Tuning an antibody against a DtxR-type helix-turn-helix domain

How does an antibody grip a surface where charged and nonpolar groups lie side by side? This site on an HTH DtxR-type domain-containing protein from Hornefia mixes lysine, arginine and glutamate, which need polar partners to replace water, with valine, proline and tyrosine, which offer surfaces to cover. All structures and outcomes here are computed predictions, and none has been measured.

Target sequence: MKLTSSHLKYLLAIYEIAKETPEVSSSGIARKLSVSKPSVSTMLVSLQERGFLVKERYGKVHLTDSGYQIARRISENVDTLVDNLPKTGLALTSGEIHAIACIVATEMPDKNFTSV

Starting antibody: VH: QVQLQETGGGLVQPGGSMKISCVTSGFIFRNYDMSWVRQSPGKGLEWVAEIQNYYSGGTTYYAPSVKGRFTVSRDDSQNMVYLQMNNLRAEDTGIYYCAQVLGDAGAFLYWGQGTTVTVSS VL: DIVLTQTPLTLPVSPGQRATISCRASQSLIYDGDDYLNWYQQKPGQPPKLLVHAASILASGVPARFSGSGSGTDFTLTIHPVEPEDFATYYCQQGYSRILTFGGGTKLEIK

Computed backbone of the complex, before any changes:
């Protein structure tokens, strides 16, 4: 079954939070994605059923090996987009550049973004 | 289809020992914490023991009423969880369920049908 | 241990009515903004079935006539409208402590 862009946004968010802090929490995910905590809970149950993460009691989240592989691939595309979006001439903040890169990478997960 | 099935219950004398098992299918077993919960007319539902998933380190936890007497373990290659019960007492009598732990709020999502343990002389 | 006190012990209702079941915890069940209180339905000869987790999140496949509310120490399970298949015993359970505990149960009976 193919992952939705929403699934990929969650996996990417978890991956990015894990680079900044030693523990990934449900509340941290909710803040990063600007979604409700019940929405986070529902999505985390789904992603765990699919084998991409584990949610412990007290809200701690771990990516599995397969979840990590997917999130890492998406994150690499984000990095390529972040490097190249400033070249478009649009007046974008660094936050806007990252947000656009995440949208593109999660909506087009099979695209290989390479720098020319 | 998620399935959990407990086996190994029966009659045992006080002070005796028994091992009960739970075979699971239909989910990625090593990714889930598993618990044993028992039920009796006198005490209702009582959590007994829990064992964490592979990614959380497989740590075990016990209710005070059974700590030192019961040992929970798992075999991720066979999708099984076990409960070794030693020095059994009359108050350990009940139906023993294995349950899949949902990390959200420590809920128990899927339960087996249970196996009956009777501790009587 | 965290004590969960359910009221009432027995709740007679007629089909079509509203049923309200209370669970009171001996201490707050909030961790990191989440309430660690869950609700189960149990029919004779069956294991418990999860209805609500984290106080208010309905488990998959559970009818919308069930709802959970409350926070901290006081929690409510509401069934509206009550259907004939809802006559059963209902339990609350806390997952806040490493030592998990259940309420004593509320038996929903036909009036």
């Amino acid at each position: 079954m193919k992952l939705t862009s929403s699934h990929l946004k969650y996996l990417l968010a978890i991956y990015e939070i894990a680079k900044e802090t030693p523990e990934v929490s449900s509340s941290g995910i909710a803040r990063k994605l600007s979604v409700s905590k019940p929405s986070v809970s529902t999505m985390l149950v789904s992603l765990q059923e699919r084998g991409f993460l584990v949610k412990e009691r007290y809200g701690k989240v771990h990516l599995t090996d397969s979840g990590y592989q997917i999130a890492r691939r998406i994150s690499e595309n984000v990095d390529t987009l972040v490097d190249n979006l400033p070249k478009t001439g649009l007046a974008l903040t660094s936050g806007e550049i990252h947000a656009i890169a995440c949208i593109v990478a999660t909506e087009m997960p099979d695209k290989n973004f390479t720098s020319v | 289809q998620v399935q959990l099935q407990e086996t190994g219950g029966g009659l045992v004398q006080p002070g005796g020992s028994m091992k009960i098992s739970c075979v699971t299918s239909g989910f990625i077993f090593r990714n889930y914490d598993m618990s044993w919960v028992r039920q009796s007319p006198g005490k209702g539902l009582e959590w007994v023991a829990e064992i964490q998933n592979y990614y959380s380190g497989g740590t075990t936890y016990y209710a005070p009423s059974v700590k030192g007497r019961f040992t929970v373990s798992r075999d991720d290659s066979q999708n099984m969880v076990y409960l070794q019960m030693n020095n059994l007492r009359a108050e350990d009598t009940g139906i023993y369920y294995c349950a899949q732990v949902l990390g959200d709020a420590g809920a128990f999502l899927y339960w087996g049908q249970g196996t009956t343990v009777t501790v009587s002389s | 241990d965290i004590v969960l006190t359910q009221t009432p012990l027995t709740l007679p209702v007629s089909p079509g009515q509203r049923a309200t079941i209370s669970c009171r915890a001996s201490q707050s069940l909030i961790y990191d903004g989440d309430d660690y209180l869950n609700w189960y339905q149990q029919k004779p000869g069956q294991p418990p079935k999860l209805l609500v987790h984290a106080a208010s999140i309905l488990a998959s496949g559970v009818p919308a006539r069930f709802s959970g509310s409350g926070s901290g120490t006081d929690f409510t399970l509401t069934i509206h409208p009550v259907e004939p298949e809802d006559f059963a015993t209902y339990y609350c359970q806390q997952g806040y402590s490493r030592i998990l505990t259940f309420g004593g149960g509320t038996k929903l009976e036909i009036k």

Numbering is sequential along each chain, rather than by an antibody convention. At the start, heavy-chain Asn31, Tyr32 and Tyr55 cover target Gln48, Val54 and Thr64, while heavy-chain Asp104 meets target Ser41 and Lys55. The light chain engages target Lys37, Pro38, Arg57 and Tyr58. Each trial is compared with the parent, the best design so far.

The first trial, heavy-chain Y32I in CDR-H1, is a predicted loss. Isoleucine still touches target Gln48, but neighboring heavy-chain Asn31 loses its backbone hydrogen bond to that residue. The tyrosine ring may help position the loop.

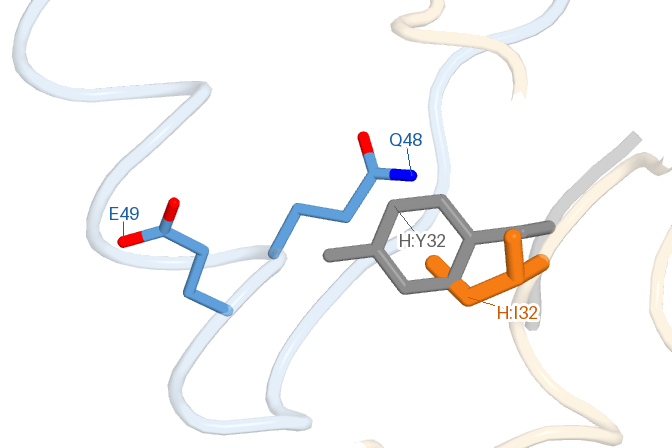
Heavy-chain Y32I near target Gln48 and Glu49, with the old side chain gray, the new one orange and target residues blue. Only one of the repeated predictions is pictured each time, with dashes for its possible hydrogen bonds; the text follows the consensus of the predictions, so the two can differ.

Combining heavy-chain Y55F and L102V with light-chain R98E gives a large predicted loss. Phe55 still covers target Val54 and Thr64 but lacks the hydroxyl to bond with the Asp65 backbone. The shorter Val102 no longer reaches target Val45, and light-chain position 98 stays peripheral. Light-chain Tyr36 also loses its bond to the target Tyr58 backbone, so no single cause stands out.

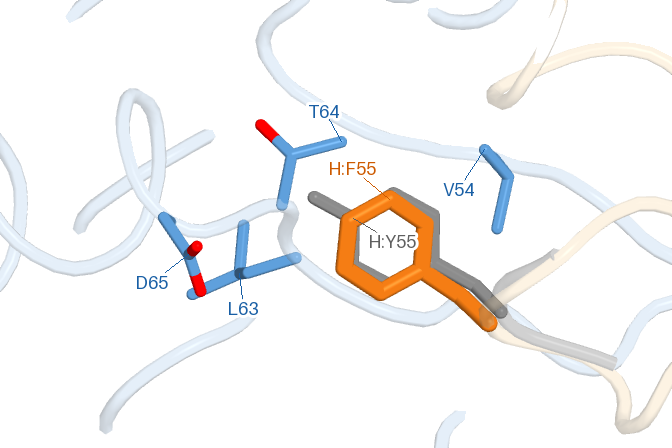
Heavy-chain Y55F beside target Val54, Thr64 and Asp65.

With heavy-chain I28E, N31Y and E50W, the design is inferior by the score. Glu28 hydrogen-bonds to target Thr64 and Ser66, Tyr31 to His62 and Asp65, and Trp50 rests against Arg57. However, Glu28 sits near the like-charged Asp65, and the heavy chain gives up its Gln48 contacts in a shifted pose. New bonds need not repay those they displace.

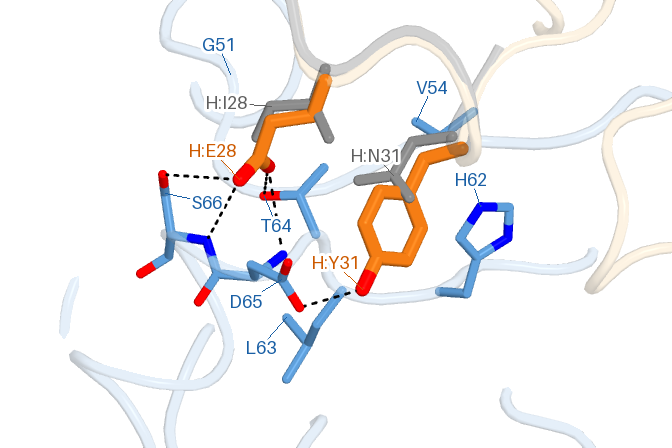
Heavy-chain N31Y and I28E near target His62, Thr64, Asp65 and Ser66, with the old binder laid onto the new pose.

Heavy-chain Q52G, V101T and L109Q, together with light-chain S56T, yield a predicted gain. Only Gln109, in CDR-H3, makes a steady target contact: its amide hydrogen-bonds to Glu49, which leucine cannot do. Light-chain Tyr36 also picks up target Arg57, while heavy-chain Ser56 and Leu102 let go of Glu56 and Val45. The new bond is a plausible contributor, though it is not tested alone. All four mutations pass into the new parent.

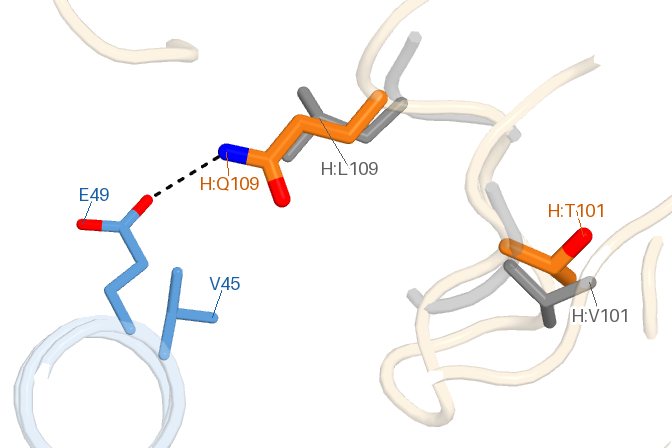
Heavy-chain L109Q and V101T near target Val45 and Glu49.

Next come heavy-chain G52Q, Y55R and Q109R with light-chain Y36F, a set that is inferior by the score. Arg109 forms a salt bridge with target Glu49, and the restored Gln52 makes no steady contact. Arg55 keeps target Val54 but loses Thr64 and the Asp65 backbone, while Phe36 cannot hydrogen-bond to the Tyr58 backbone. These costs may outweigh the salt bridge.

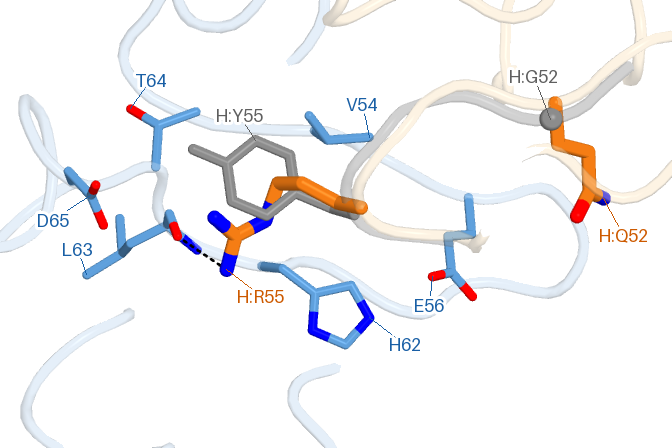
Heavy-chain Y55R and G52Q near target Val54, Glu56, His62 and Thr64.

A large predicted loss follows heavy-chain D104Y with light-chain Y36D and S97R. Tyr104 lies against target Ser41 and Lys55, where aspartate made a hydrogen bond and a salt bridge. Asp36 abandons the contacts that tyrosine made with target Arg57 and Tyr58, while Arg97 keeps the existing backbone bond to Arg57. Heavy-chain Gln109 also releases Glu49. Disturbing both chains' footholds probably explains the drop.

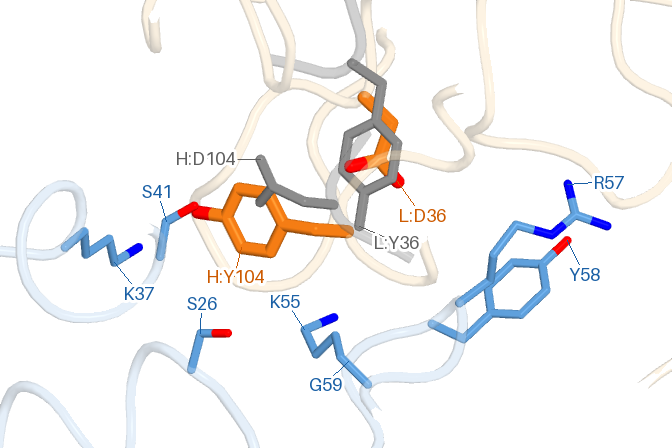
Heavy-chain D104Y and light-chain Y36D near target Ser41, Lys55, Arg57 and Tyr58.

Light-chain Y96F, in CDR-L3, leaves the score essentially unchanged. This position bonds to target Tyr58 through its own backbone, so the hydroxyl appears dispensable. The parent keeps tyrosine.

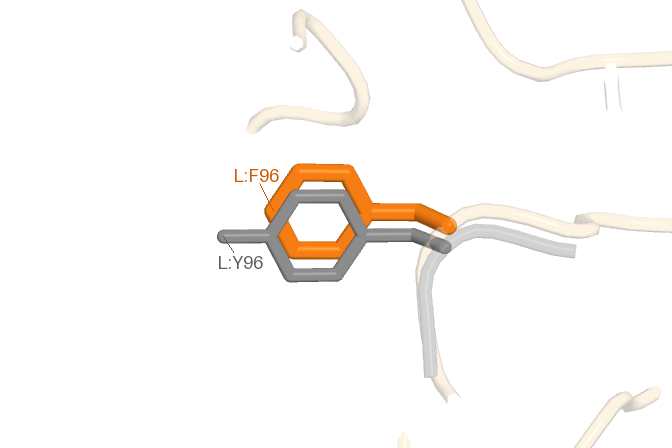
Light-chain Y96F, with no target residue close enough to be drawn.

Heavy-chain N31W and G103D, joined by light-chain I57S and G95Y, are far inferior by the score. The variant cannot be docked reliably, so its contacts are unknown. In the parent, both glycines lie near target Arg57 and light-chain Ile57 touches Pro38. Replacing glycine could crowd the interface or strain a loop, but this is conjecture.

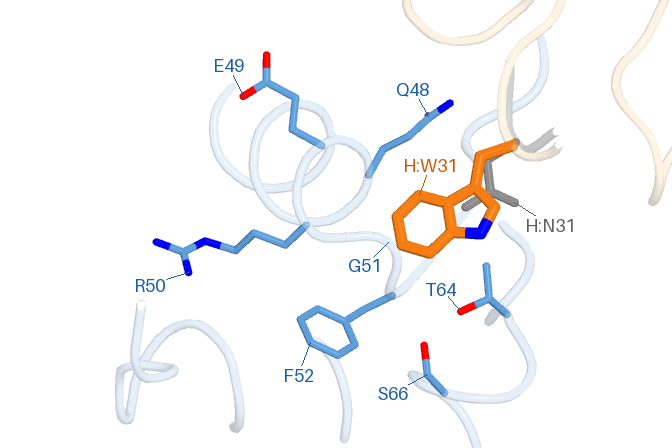
Heavy-chain N31W near target Gln48, Gly51 and Thr64, with the variant laid onto the earlier design's pose.

Light-chain Y31I, in CDR-L1, brings no clear predicted change. Isoleucine leans against target Tyr58 as tyrosine does, suggesting that nonpolar bulk suffices without a ring. The parent stands.

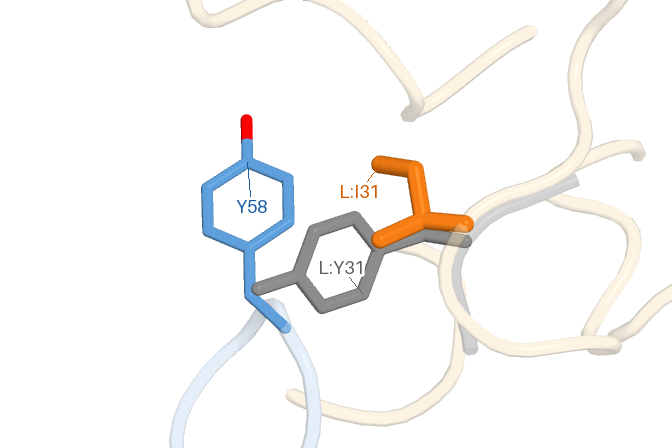
Light-chain Y31I beside target Tyr58.

Adding heavy-chain G103S with light-chain Y31F and Y96F produces a large predicted loss. Ser103 bonds to the target Lys55 backbone and presses against Lys55 and Glu56, but light-chain Ile57 loses Pro38. Both phenylalanines preserve their contacts with target Tyr58. Since Y96F is neutral alone and position 31 tolerates isoleucine, suspicion falls on Ser103, which may wedge the partners out of alignment.

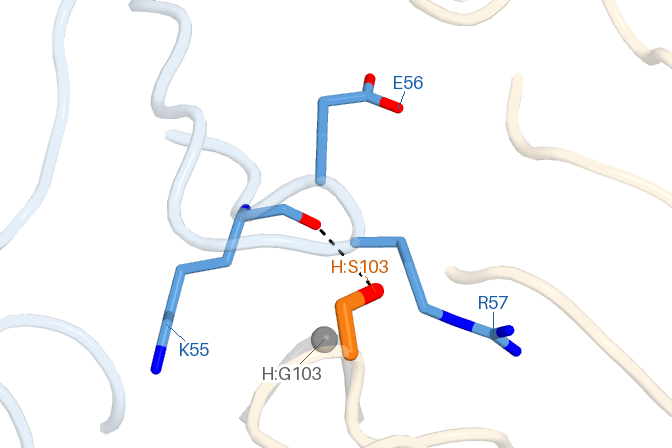
Heavy-chain G103S beside target Lys55, Glu56 and Arg57.

Heavy-chain D33F, in CDR-H1, proves inferior by the score. It replaces a like-charge encounter with target Glu56 by a ring contact, but heavy-chain Tyr32 loses its hydrogen bond to the Glu49 backbone. Covering a carboxylate with a nonpolar ring and disturbing the loop may cost more than the repulsion does.

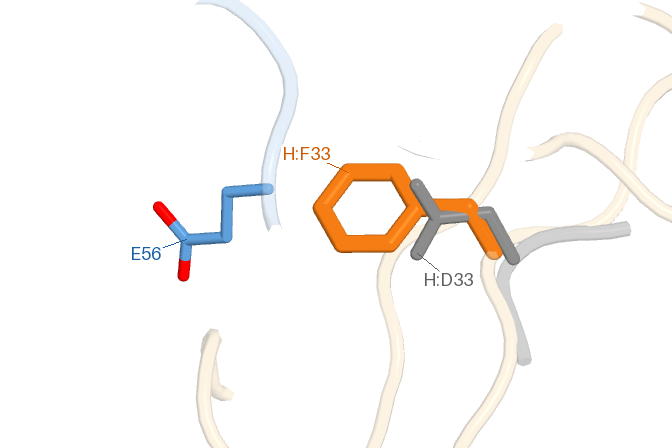
Heavy-chain D33F beside target Glu56.

The score holds about level with light-chain I57V in CDR-L2. Valine still reaches target Pro38, so the extra carbon of isoleucine seems to matter little. The mutation is not kept.

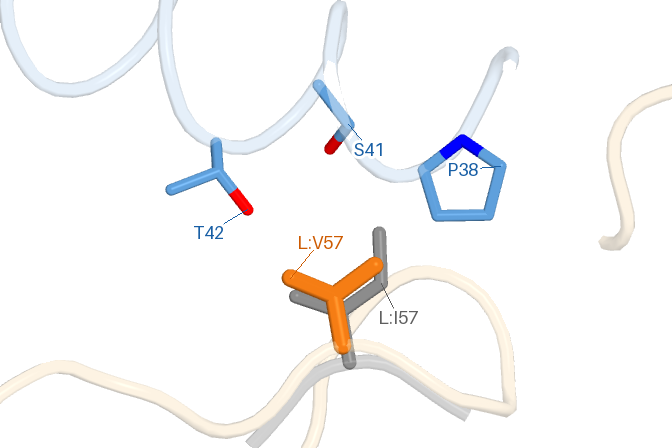
Light-chain I57V near target Pro38, Ser41 and Thr42.

Heavy-chain N31L, in CDR-H1, delivers a predicted gain. Leucine retains the backbone bond to target Gln48 and the contact with Val54, and extends to Gly51 and Thr64. Light-chain Gly95 and Ser97 lose their backbone bonds to target Arg57, yet the design advances. This patch seems to suit a medium nonpolar side chain better than an amide. Leu31 joins the parent.

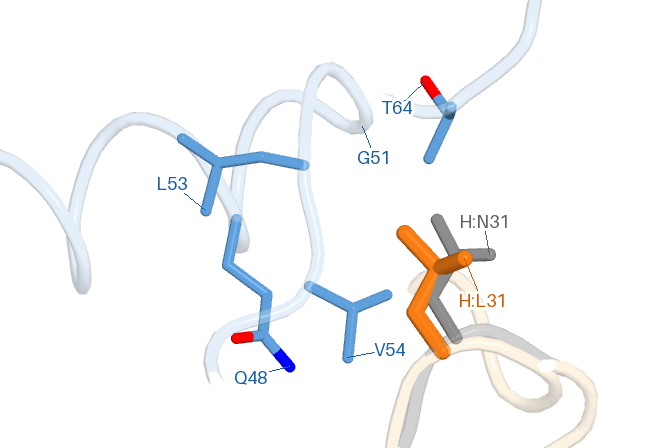
Heavy-chain N31L among target Gln48, Gly51, Val54 and Thr64.

Heavy-chain Y55R and D104S with light-chain I99L are superior by the score. In this parent, Tyr55 already lacks its bond to target Asp65, and Asp104 its salt bridge to Lys55. Arg55 keeps Val54 and trades Thr64 for His62, which it both touches and hydrogen-bonds. Ser104 preserves the bond to target Ser41 without a charge, and Leu99 makes no steady contact. Y55R also appears in an earlier losing set, without the His62 bond, so its value may depend on context. All three mutations are carried forward, with the credit undivided.

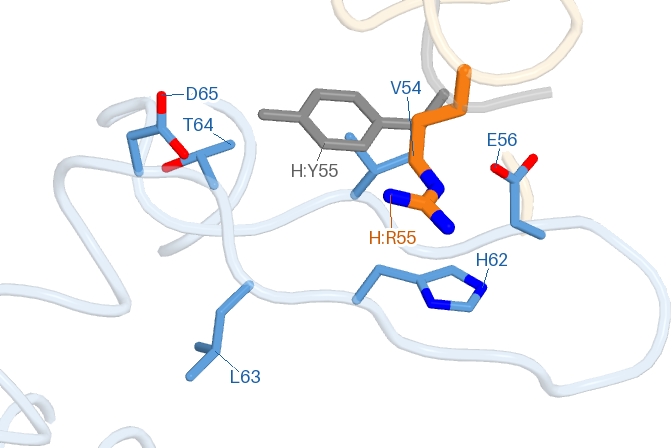
Heavy-chain Y55R near target Val54, His62 and Thr64.

For heavy-chain L31D and N53T with light-chain D32F and G95Y, the result is a large predicted loss. No dependable binding arrangement emerges. Asp31 puts a charge where leucine covered target Val54, and the other mutations alter the heavy-chain partner of Glu56 and the light-chain partner of Lys37. G95Y occurs in both variants that fail to dock reliably, which is suggestive but not decisive.

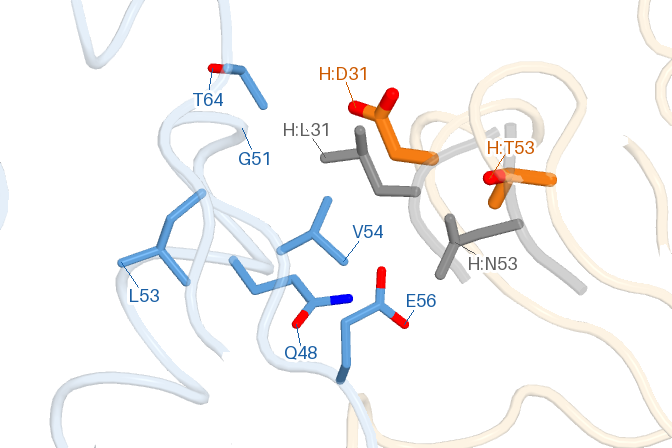
Heavy-chain L31D and N53T near target Gln48, Val54 and Glu56, with the variant laid onto the earlier design's pose.

Heavy-chain R55D with light-chain D34W, Y36L and G95D comes out far inferior by the score. The short Asp55 only grazes target Val54 and His62, and Asp95 only brushes Arg57. Trp34 exchanges the Lys37 salt bridge for contact with Ser26 and Lys37. Leu36 touches Tyr58 but loses its backbone and Arg57. The heavy chain's bonds to target Glu56 and Ser41 vanish too, and new contacts with Val45, Arg57 and Ser27 apparently cannot compensate.

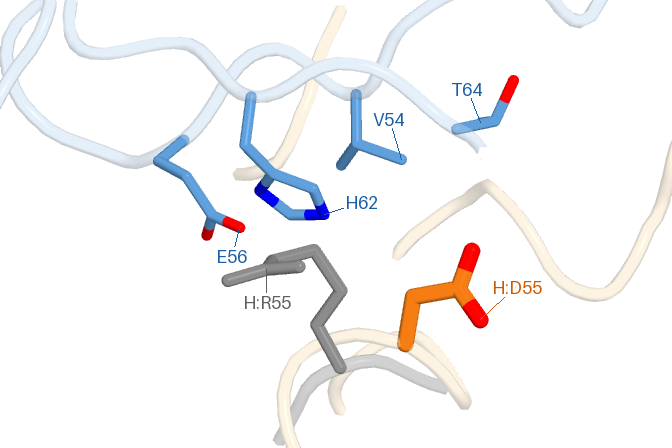
Heavy-chain R55D near target Val54, Glu56, His62 and Thr64.

The best design carries heavy-chain N31L, Q52G, Y55R, V101T, D104S and L109Q, plus light-chain S56T and I99L. It is far superior to the start by the score, and its interface is predicted with confidence.

Final antibody: VH: QVQLQETGGGLVQPGGSMKISCVTSGFIFRLYDMSWVRQSPGKGLEWVAEIGNYRSGGTTYYAPSVKGRFTVSRDDSQNMVYLQMNNLRAEDTGIYYCAQTLGSAGAFQYWGQGTTVTVSS VL: DIVLTQTPLTLPVSPGQRATISCRASQSLIYDGDDYLNWYQQKPGQPPKLLVHAATILASGVPARFSGSGSGTDFTLTIHPVEPEDFATYYCQQGYSRLLTFGGGTKLEIK

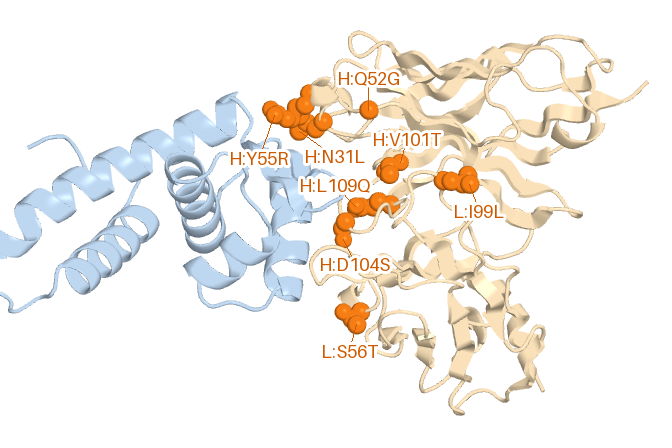
The final complex, with the target pale blue, the antibody pale orange and side chains that differ from the start as orange spheres.

On the heavy chain, the predictions favor leucine at 31 over target Gly51, Val54 and Thr64, with Tyr32 beside Gln48 and Glu49. These preferences rest on single mutations. Combined trials support a long hydrogen-bonding side chain at 55 for Val54 and His62, a small polar one at 104 for Ser41, and glutamine at 109 for Glu49. Heavy-chain Glu50 and Asn53 supply polar partners for target Arg57 and Glu56.

On the light chain, the predictions favor Tyr36, whose ring and hydroxyl engage the Arg57–Tyr58 loop, and Asp34 opposite target Lys37, although neither is tested alone. Positions 31 and 57 accept alternative nonpolar side chains against Tyr58 and Pro38, and position 96 needs no hydroxyl.

The predictions argue against phenylalanine at heavy-chain 33 and, less directly, against replacing heavy-chain Gly103 or light-chain Gly95, or trading polar partners for bulky rings. They favor closer coverage of the nonpolar patch while the surrounding polar groups keep their partners.